The target is a bacterial winged helix-turn-helix transcriptional regulator: MNAALDTTLSALADPTRRAILAHLARGEATVNQLTAPLPISQPAVSRHLKVLEGAGLITRRVDGAHRPCRLAPGALDELDGYLAMLRKGLERSYQRLDALLARMPAASATPSAPSIAAPPDRGGRGLTSPRTRNRTRNRPTRKAPP

The starting binder is a 74-residue, three-helix minibinder: SFEEFDEIFDRFEERLAEIPDPEIRESLRKSFENVSDLLDDLFYGDGSSVTSGSLQKAVEDADAALEYYARQLQ

The two are predicted to dock like this:
């Protein structure tokens, strides 16, 4: 379970491979057809295809002189199920947050917690501070194109 | 899809803001921010450090933090 899914996740973490899969979602294609719209060489596309095939995301078949690639049947189903499982876990956590809020005393009348709660000290922590992302990669975000 | 996760995290942010204790609020916010950061790395970064195990653990850790604070209030 986990090793195959991890291979799938790794294969999707590359923009070129995501573009190849998007192309194949619209239909079968040969290596030449996949290479034409990409700014890389055909040998580079072939290496990406080997990664996708090793992850079980595409299949190839022989059709005379052609070797068209296609999405493997059900290729994204495992990933979709995994993401749905994560979403359900987060929805359950949201329900627990609701329950937690229902038990809390009303409000900001929280009495004295601040002084008793030992605020974050200014001990000499800075040097071992967590590695903040110096570049918050400003997720360019919203452009998450489907 | 990624947009569904954004909606979930927006809802979390709204409800977390209702927590009056700032230590509890910040602790839970960081736990869920860790999940959001891993998903961002997967969809927009190189994703090489993201595994099914690390994502699952982050979700479980955030849920465990909620359970811990719920027990403290009983």

The site centres on a helical stretch of the target from Y82 to R103, where leucines and tyrosines lie among polar and charged residues, and includes L5, D6 and L9 near its N-terminus. Nothing here has been assayed, so all structures and effects on binding are a model's predictions. Each step makes substitutions in the template, the best binder so far.

Problem. The binder's L39, in helix 2, has no steady target contact. What does L39→F do?

Solution. It is predicted to be helpful, and F39 enters the template. The ring rests against the target's L86, probably bridging a gap that leucine could not.

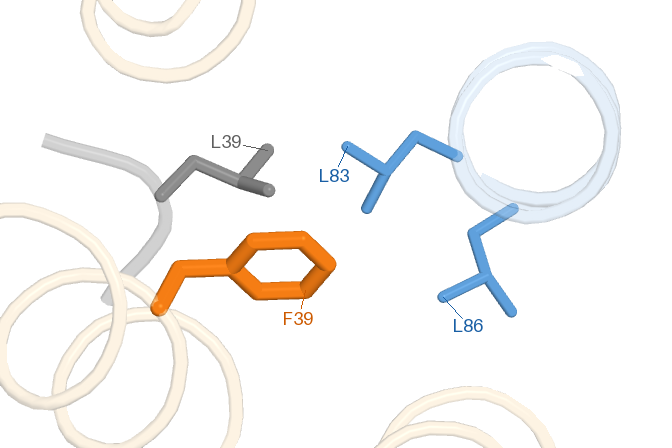
L39→F near the target's L83 and L86, with the old side chain gray, the new one orange and target residues blue. Each close-up shows one of several predicted models, with close polar atoms joined by dashes; the discussion ignores those that don't recur across predictions.

Problem. The binder's F12 (helix 1) touches the target's L90, S93, Y94 and L97. In helix 3, G53 grazes the target's D6, and L66 meets its S93 and L97. How does F12→Y/G53→A/L66→E fare?

Solution. The combination is predicted to be very harmful, so the template stands. Y12 loses the target's L90, E66 hydrogen-bonds to its S93 but leaves L97, and A53 changes little. Added polarity on a greasy surface is the likely cost, though no substitution is isolated.

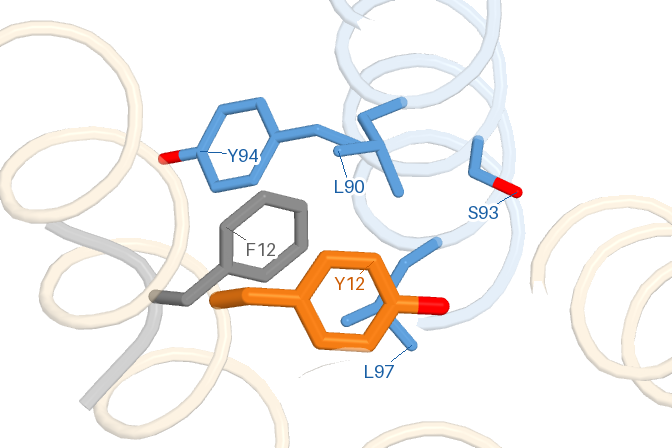
F12→Y among the target's L90, S93, Y94 and L97.

Problem. In binder helix 1, I8 lies against the target's R87 and L90. Does I8→L matter?

Solution. This substitution is predicted to be helpful and is kept. L8 touches the target's L90 and E91, while the binder's E4 stops packing against R87. Leucine's shape may fit better, but the contacts offer no clear explanation.

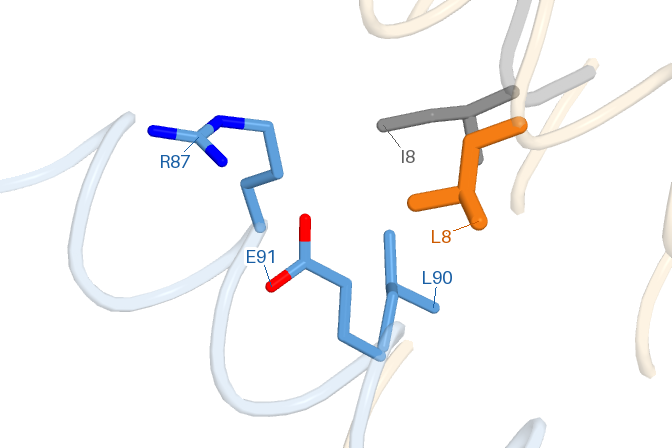
I8→L beside the target's R87, L90 and E91.

Problem. The binder's D63, in helix 3, hydrogen-bonds to the target's S93 and forms a salt bridge with its R96. What follows from D63→L?

Solution. The predicted effect is very harmful, and D63 stays. Leucine touches both partners but can make neither bond, and the pose shifts. Those polar links probably hold the helix in register.

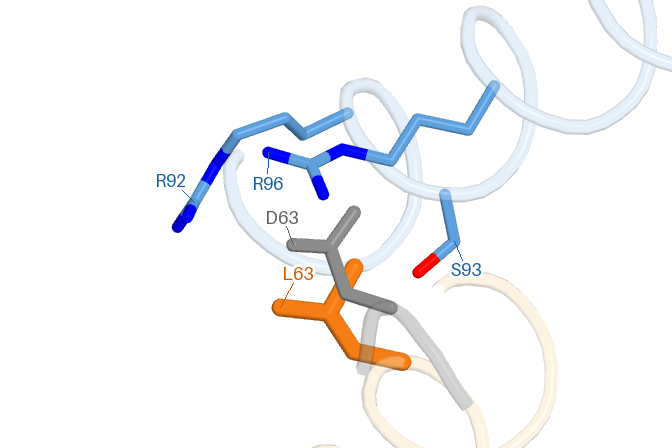
D63→L with the target's R92, S93 and R96.

Problem. In binder helix 3, S52 nestles against the target's L5 and Y82, with hydrogen bonds to its D6 and Y82. What about S52→L?

Solution. It is predicted to be very harmful and is dropped. Leucine touches the target's L5, D6, L9 and Y82, but the hydrogen bonds vanish. Broader packing apparently cannot replace them.

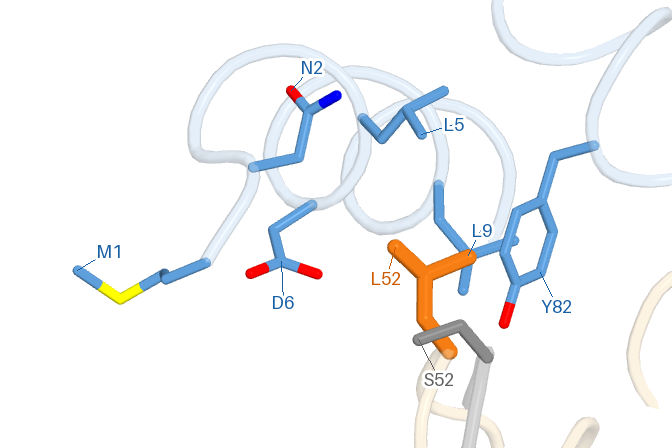
S52→L near the target's L5, D6, L9 and Y82.

Problem. The binder's F5 (helix 1) touches the target's L83, R87 and L90, Y44 (helix 2) its R137, and L66 its S93 and L97. What does F5→R/Y44→N/L66→R do?

Solution. This step is predicted to be very harmful, leaving the template unchanged. The binder cannot be placed reliably, so its contacts are unknown. Two charges replacing hydrophobic interface residues are a plausible cause, though the three effects cannot be separated.

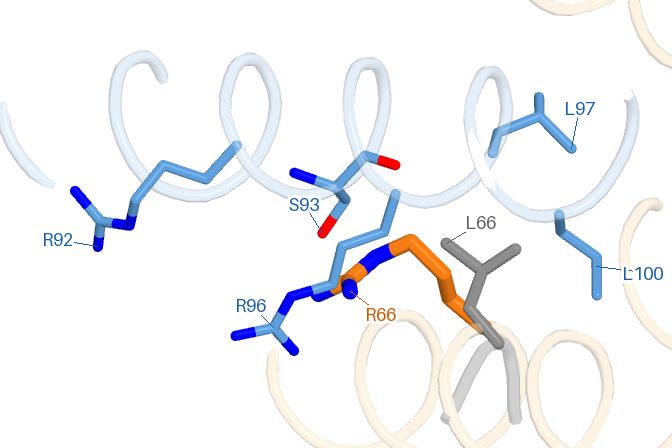
L66→R, overlaid on the template's pose, near the target's S93, R96, L97 and L100.

Problem. In binder helix 1, E13 only brushes the target's S129. How does the charge reversal E13→R fare?

Solution. It is predicted to be harmless but brings no gain, so E13 remains. R13 finds no steady partner, although the pose shifts and the binder's L55 meets the target's Y82.

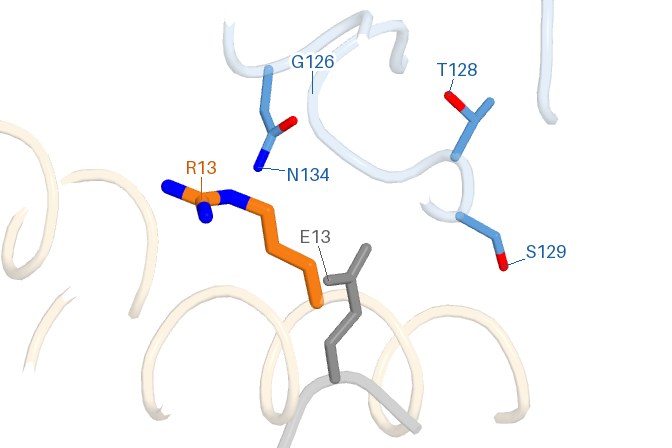
E13→R near the target's T128, S129 and N134.

Problem. The binder's loop residue P20 rests on the target's M104, and S52 hydrogen-bonds to its D6 and Y82. What comes of P20→V/S52→R?

Solution. The pair is predicted to be harmful and is discarded. V20 touches the target's S108 instead, and the binder's I24 also loses M104. R52 forms a salt bridge with the target's D6 and keeps the backbone bond to Y82, but loses serine's hydrogen bonds to D6. Either substitution could be responsible.

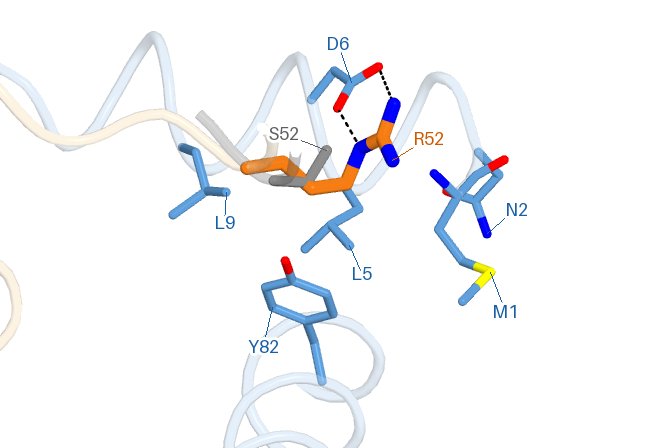
S52→R beside the target's L5, D6, L9 and Y82.

Problem. The binder's D63 bonds to the target's S93 and R96. What happens with D63→W?

Solution. Tryptophan is predicted to be harmful, so aspartate stays. The ring lies against the target's R92, S93 and R96, and the pose shifts. As with leucine, losing the hydrogen bond and salt bridge seems to outweigh the packing.

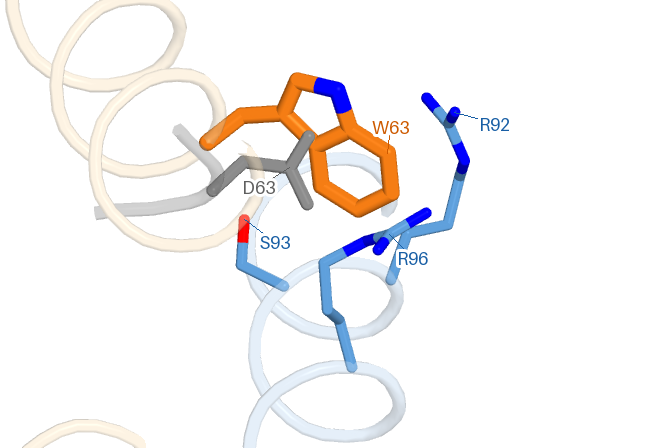
D63→W against the target's R92, S93 and R96.

Problem. The binder's D41 (helix 2) grazes the target's R18. In helix 3, Q56 skims the target's Y82 and L86, and A70 makes a backbone hydrogen bond with its R103. How does D41→R/Q56→L/A70→L fare?

Solution. Together they are predicted to be helpful, and all three join the template. L56 settles on the target's L86, and L70 on its R96, A99, L100 and R103, while R41 remains marginal. The binder's G47 also gains a backbone hydrogen bond with the target's A13, and L66 reaches its R96. Wider hydrophobic coverage is the likely benefit, but no single substitution can be credited.

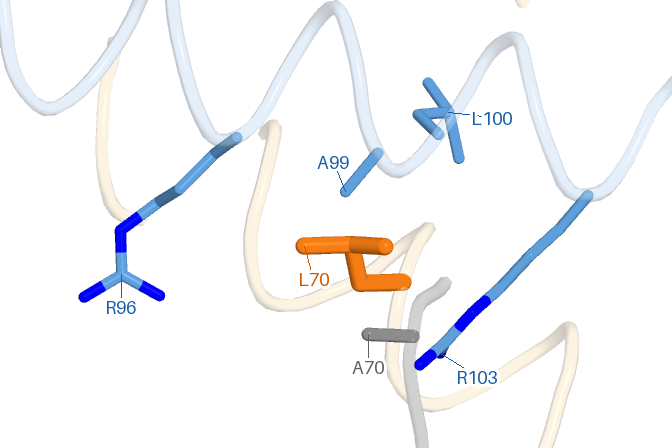
A70→L among the target's R96, A99, L100 and R103.

Problem. In binder helix 1, E4 forms a salt bridge with the target's R87. What does E4→M change?

Solution. The predicted effect is neutral, and the template stands. M4 lies along the target's R87 and makes a backbone hydrogen bond with it, perhaps offsetting the lost charge pair.

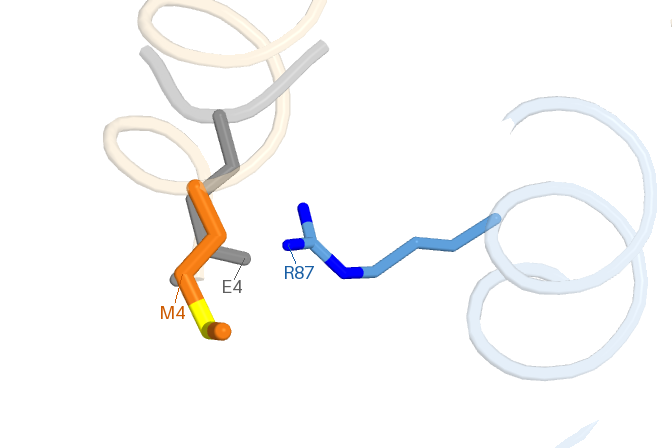
E4→M beside the target's R87.

Problem. The binder's loop residue G45 makes a backbone hydrogen bond with the target's R18. What about G45→W?

Solution. It is predicted to be harmless, without benefit, and is not kept. W45 retains the bond and touches the target's T141, while the binder's L70 loses the target's R96. These changes may cancel.

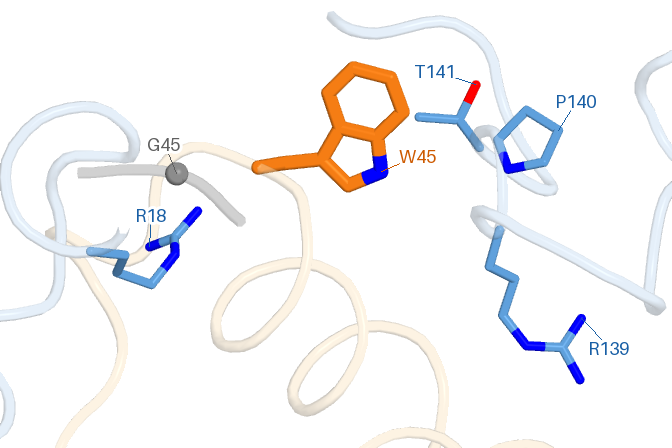
G45→W near the target's R18, P140 and T141.

Problem. The binder's L70 covers the target's R96, A99, L100 and R103. Does L70→I matter?

Solution. Little change is predicted, so L70 stays. I70 still touches the target's R96 and L100 and makes a backbone hydrogen bond with R103, though the binder's L66 and E67 lose their links to R96. Either aliphatic side chain seems adequate.

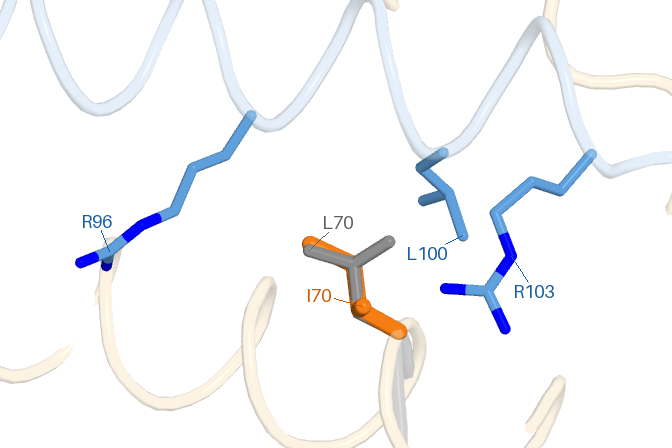
L70→I, with the old binder overlaid on the new pose, by the target's R96, L100 and R103.

Problem. The binder's L8 touches the target's L90 and E91. What follows from L8→H?

Solution. Histidine is predicted to be very harmful, and leucine remains. H8 keeps only the target's L90, and the binder's L56 loses the target's L86. A polar ring probably suits this patch less than an aliphatic chain does.

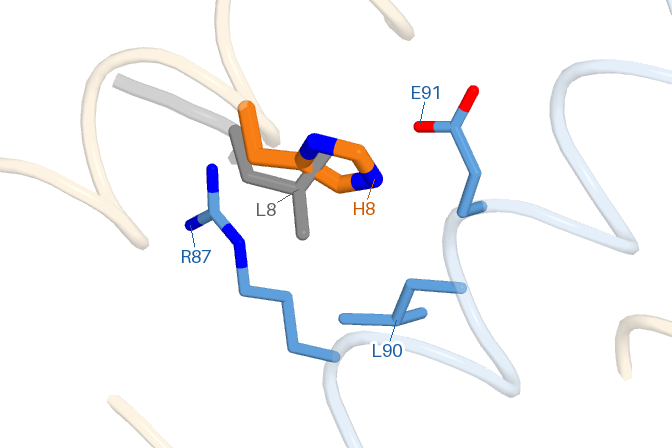
L8→H with the target's R87, L90 and E91.

Problem. The binder's E4 pairs with the target's R87, and Y69 (helix 3) leans on its L100. How does E4→N/Y69→P fare?

Solution. The pair is predicted to be helpful, and both are carried forward. N4 trades the salt bridge for a backbone hydrogen bond to the target's R87, and P69 still touches its L100. The binder's F32 gains the target's S93, D63 adds a backbone bond with its R96, and L70 loses its A99. Proline usually disrupts helices, and the contacts neither explain the gain well nor assign it to one substitution.

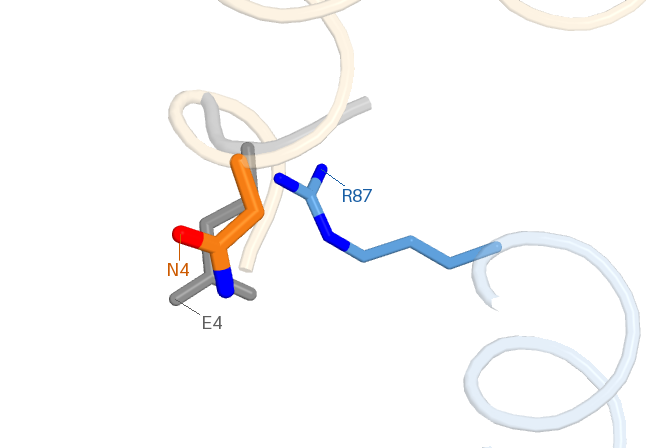
E4→N next to the target's R87.

Problem. In binder helix 2, neither E23 nor R29 has a steady target partner. What does E23→R/R29→Y do?

Solution. This step is predicted to be harmless but no improvement, so the template holds. Neither new residue engages the target, which probably explains the indifference.

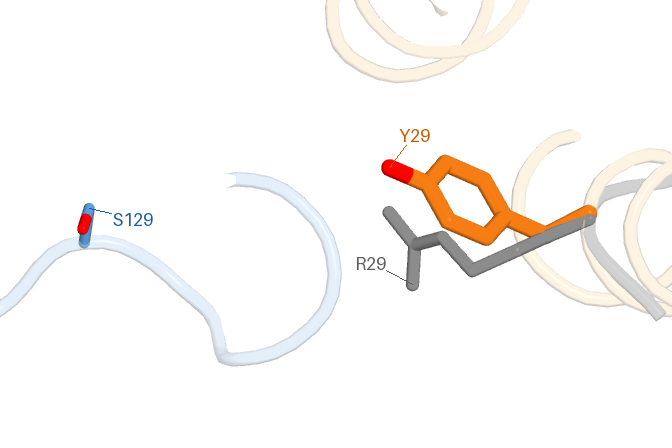
R29→Y with the target's S129.

Problem. Like E23, the binder's E33 sits in helix 2 without lasting target contact. What comes of E23→D/E33→D?

Solution. Shortening both side chains is predicted to be neutral, and neither substitution is kept. Both aspartates likewise stay clear of the interface.

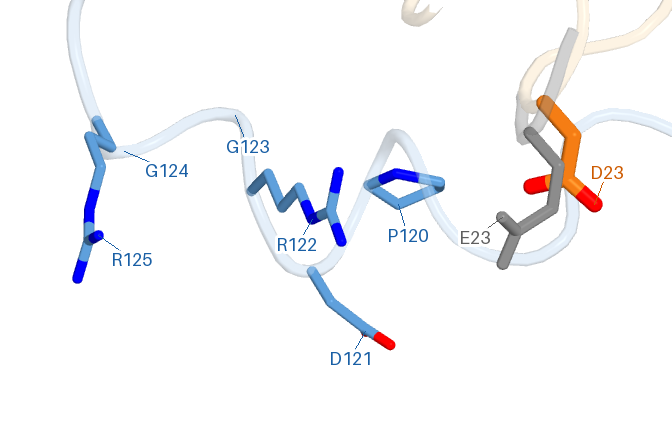
E23→D with the target's P120 through R125.

The best design carries E4→N/I8→L/L39→F/D41→R/Q56→L/Y69→P/A70→L and is predicted to be far better than the start: SFENFDELFDRFEERLAEIPDPEIRESLRKSFENVSDLFDRLFYGDGSSVTSGSLLKAVEDADAALEYPLRQLQ

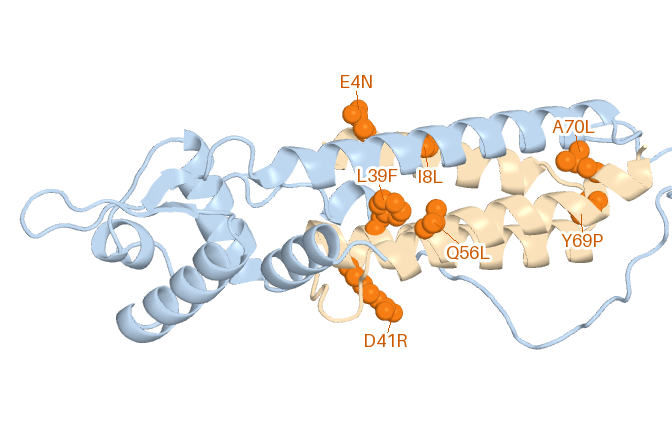
The final complex, with the target pale blue, the binder pale orange and side chains that differ from the start as orange spheres.

The predictions favor a continuous hydrophobic face over the target's L83, L86, L90, L97 and L100. On the binder, that means phenylalanine at 5, 12 and 39, leucine at 8, 56 and 66, and leucine or isoleucine at 70. The gains at 8 and 39 are shown singly, whereas the rest lean on contacts and combined steps.

They also favor two small polar anchors: the binder's S52, hydrogen-bonded to the target's D6 and Y82, and the binder's D63, bonded to the target's S93 and R96. Binder positions 4, 13, 23, 29, 33 and 45 tolerate the substitutions tried. The predictions argue against trading either anchor for bulk, and against polar or charged side chains in the hydrophobic face, most clearly at 8 and probably at 5, 12 and 66.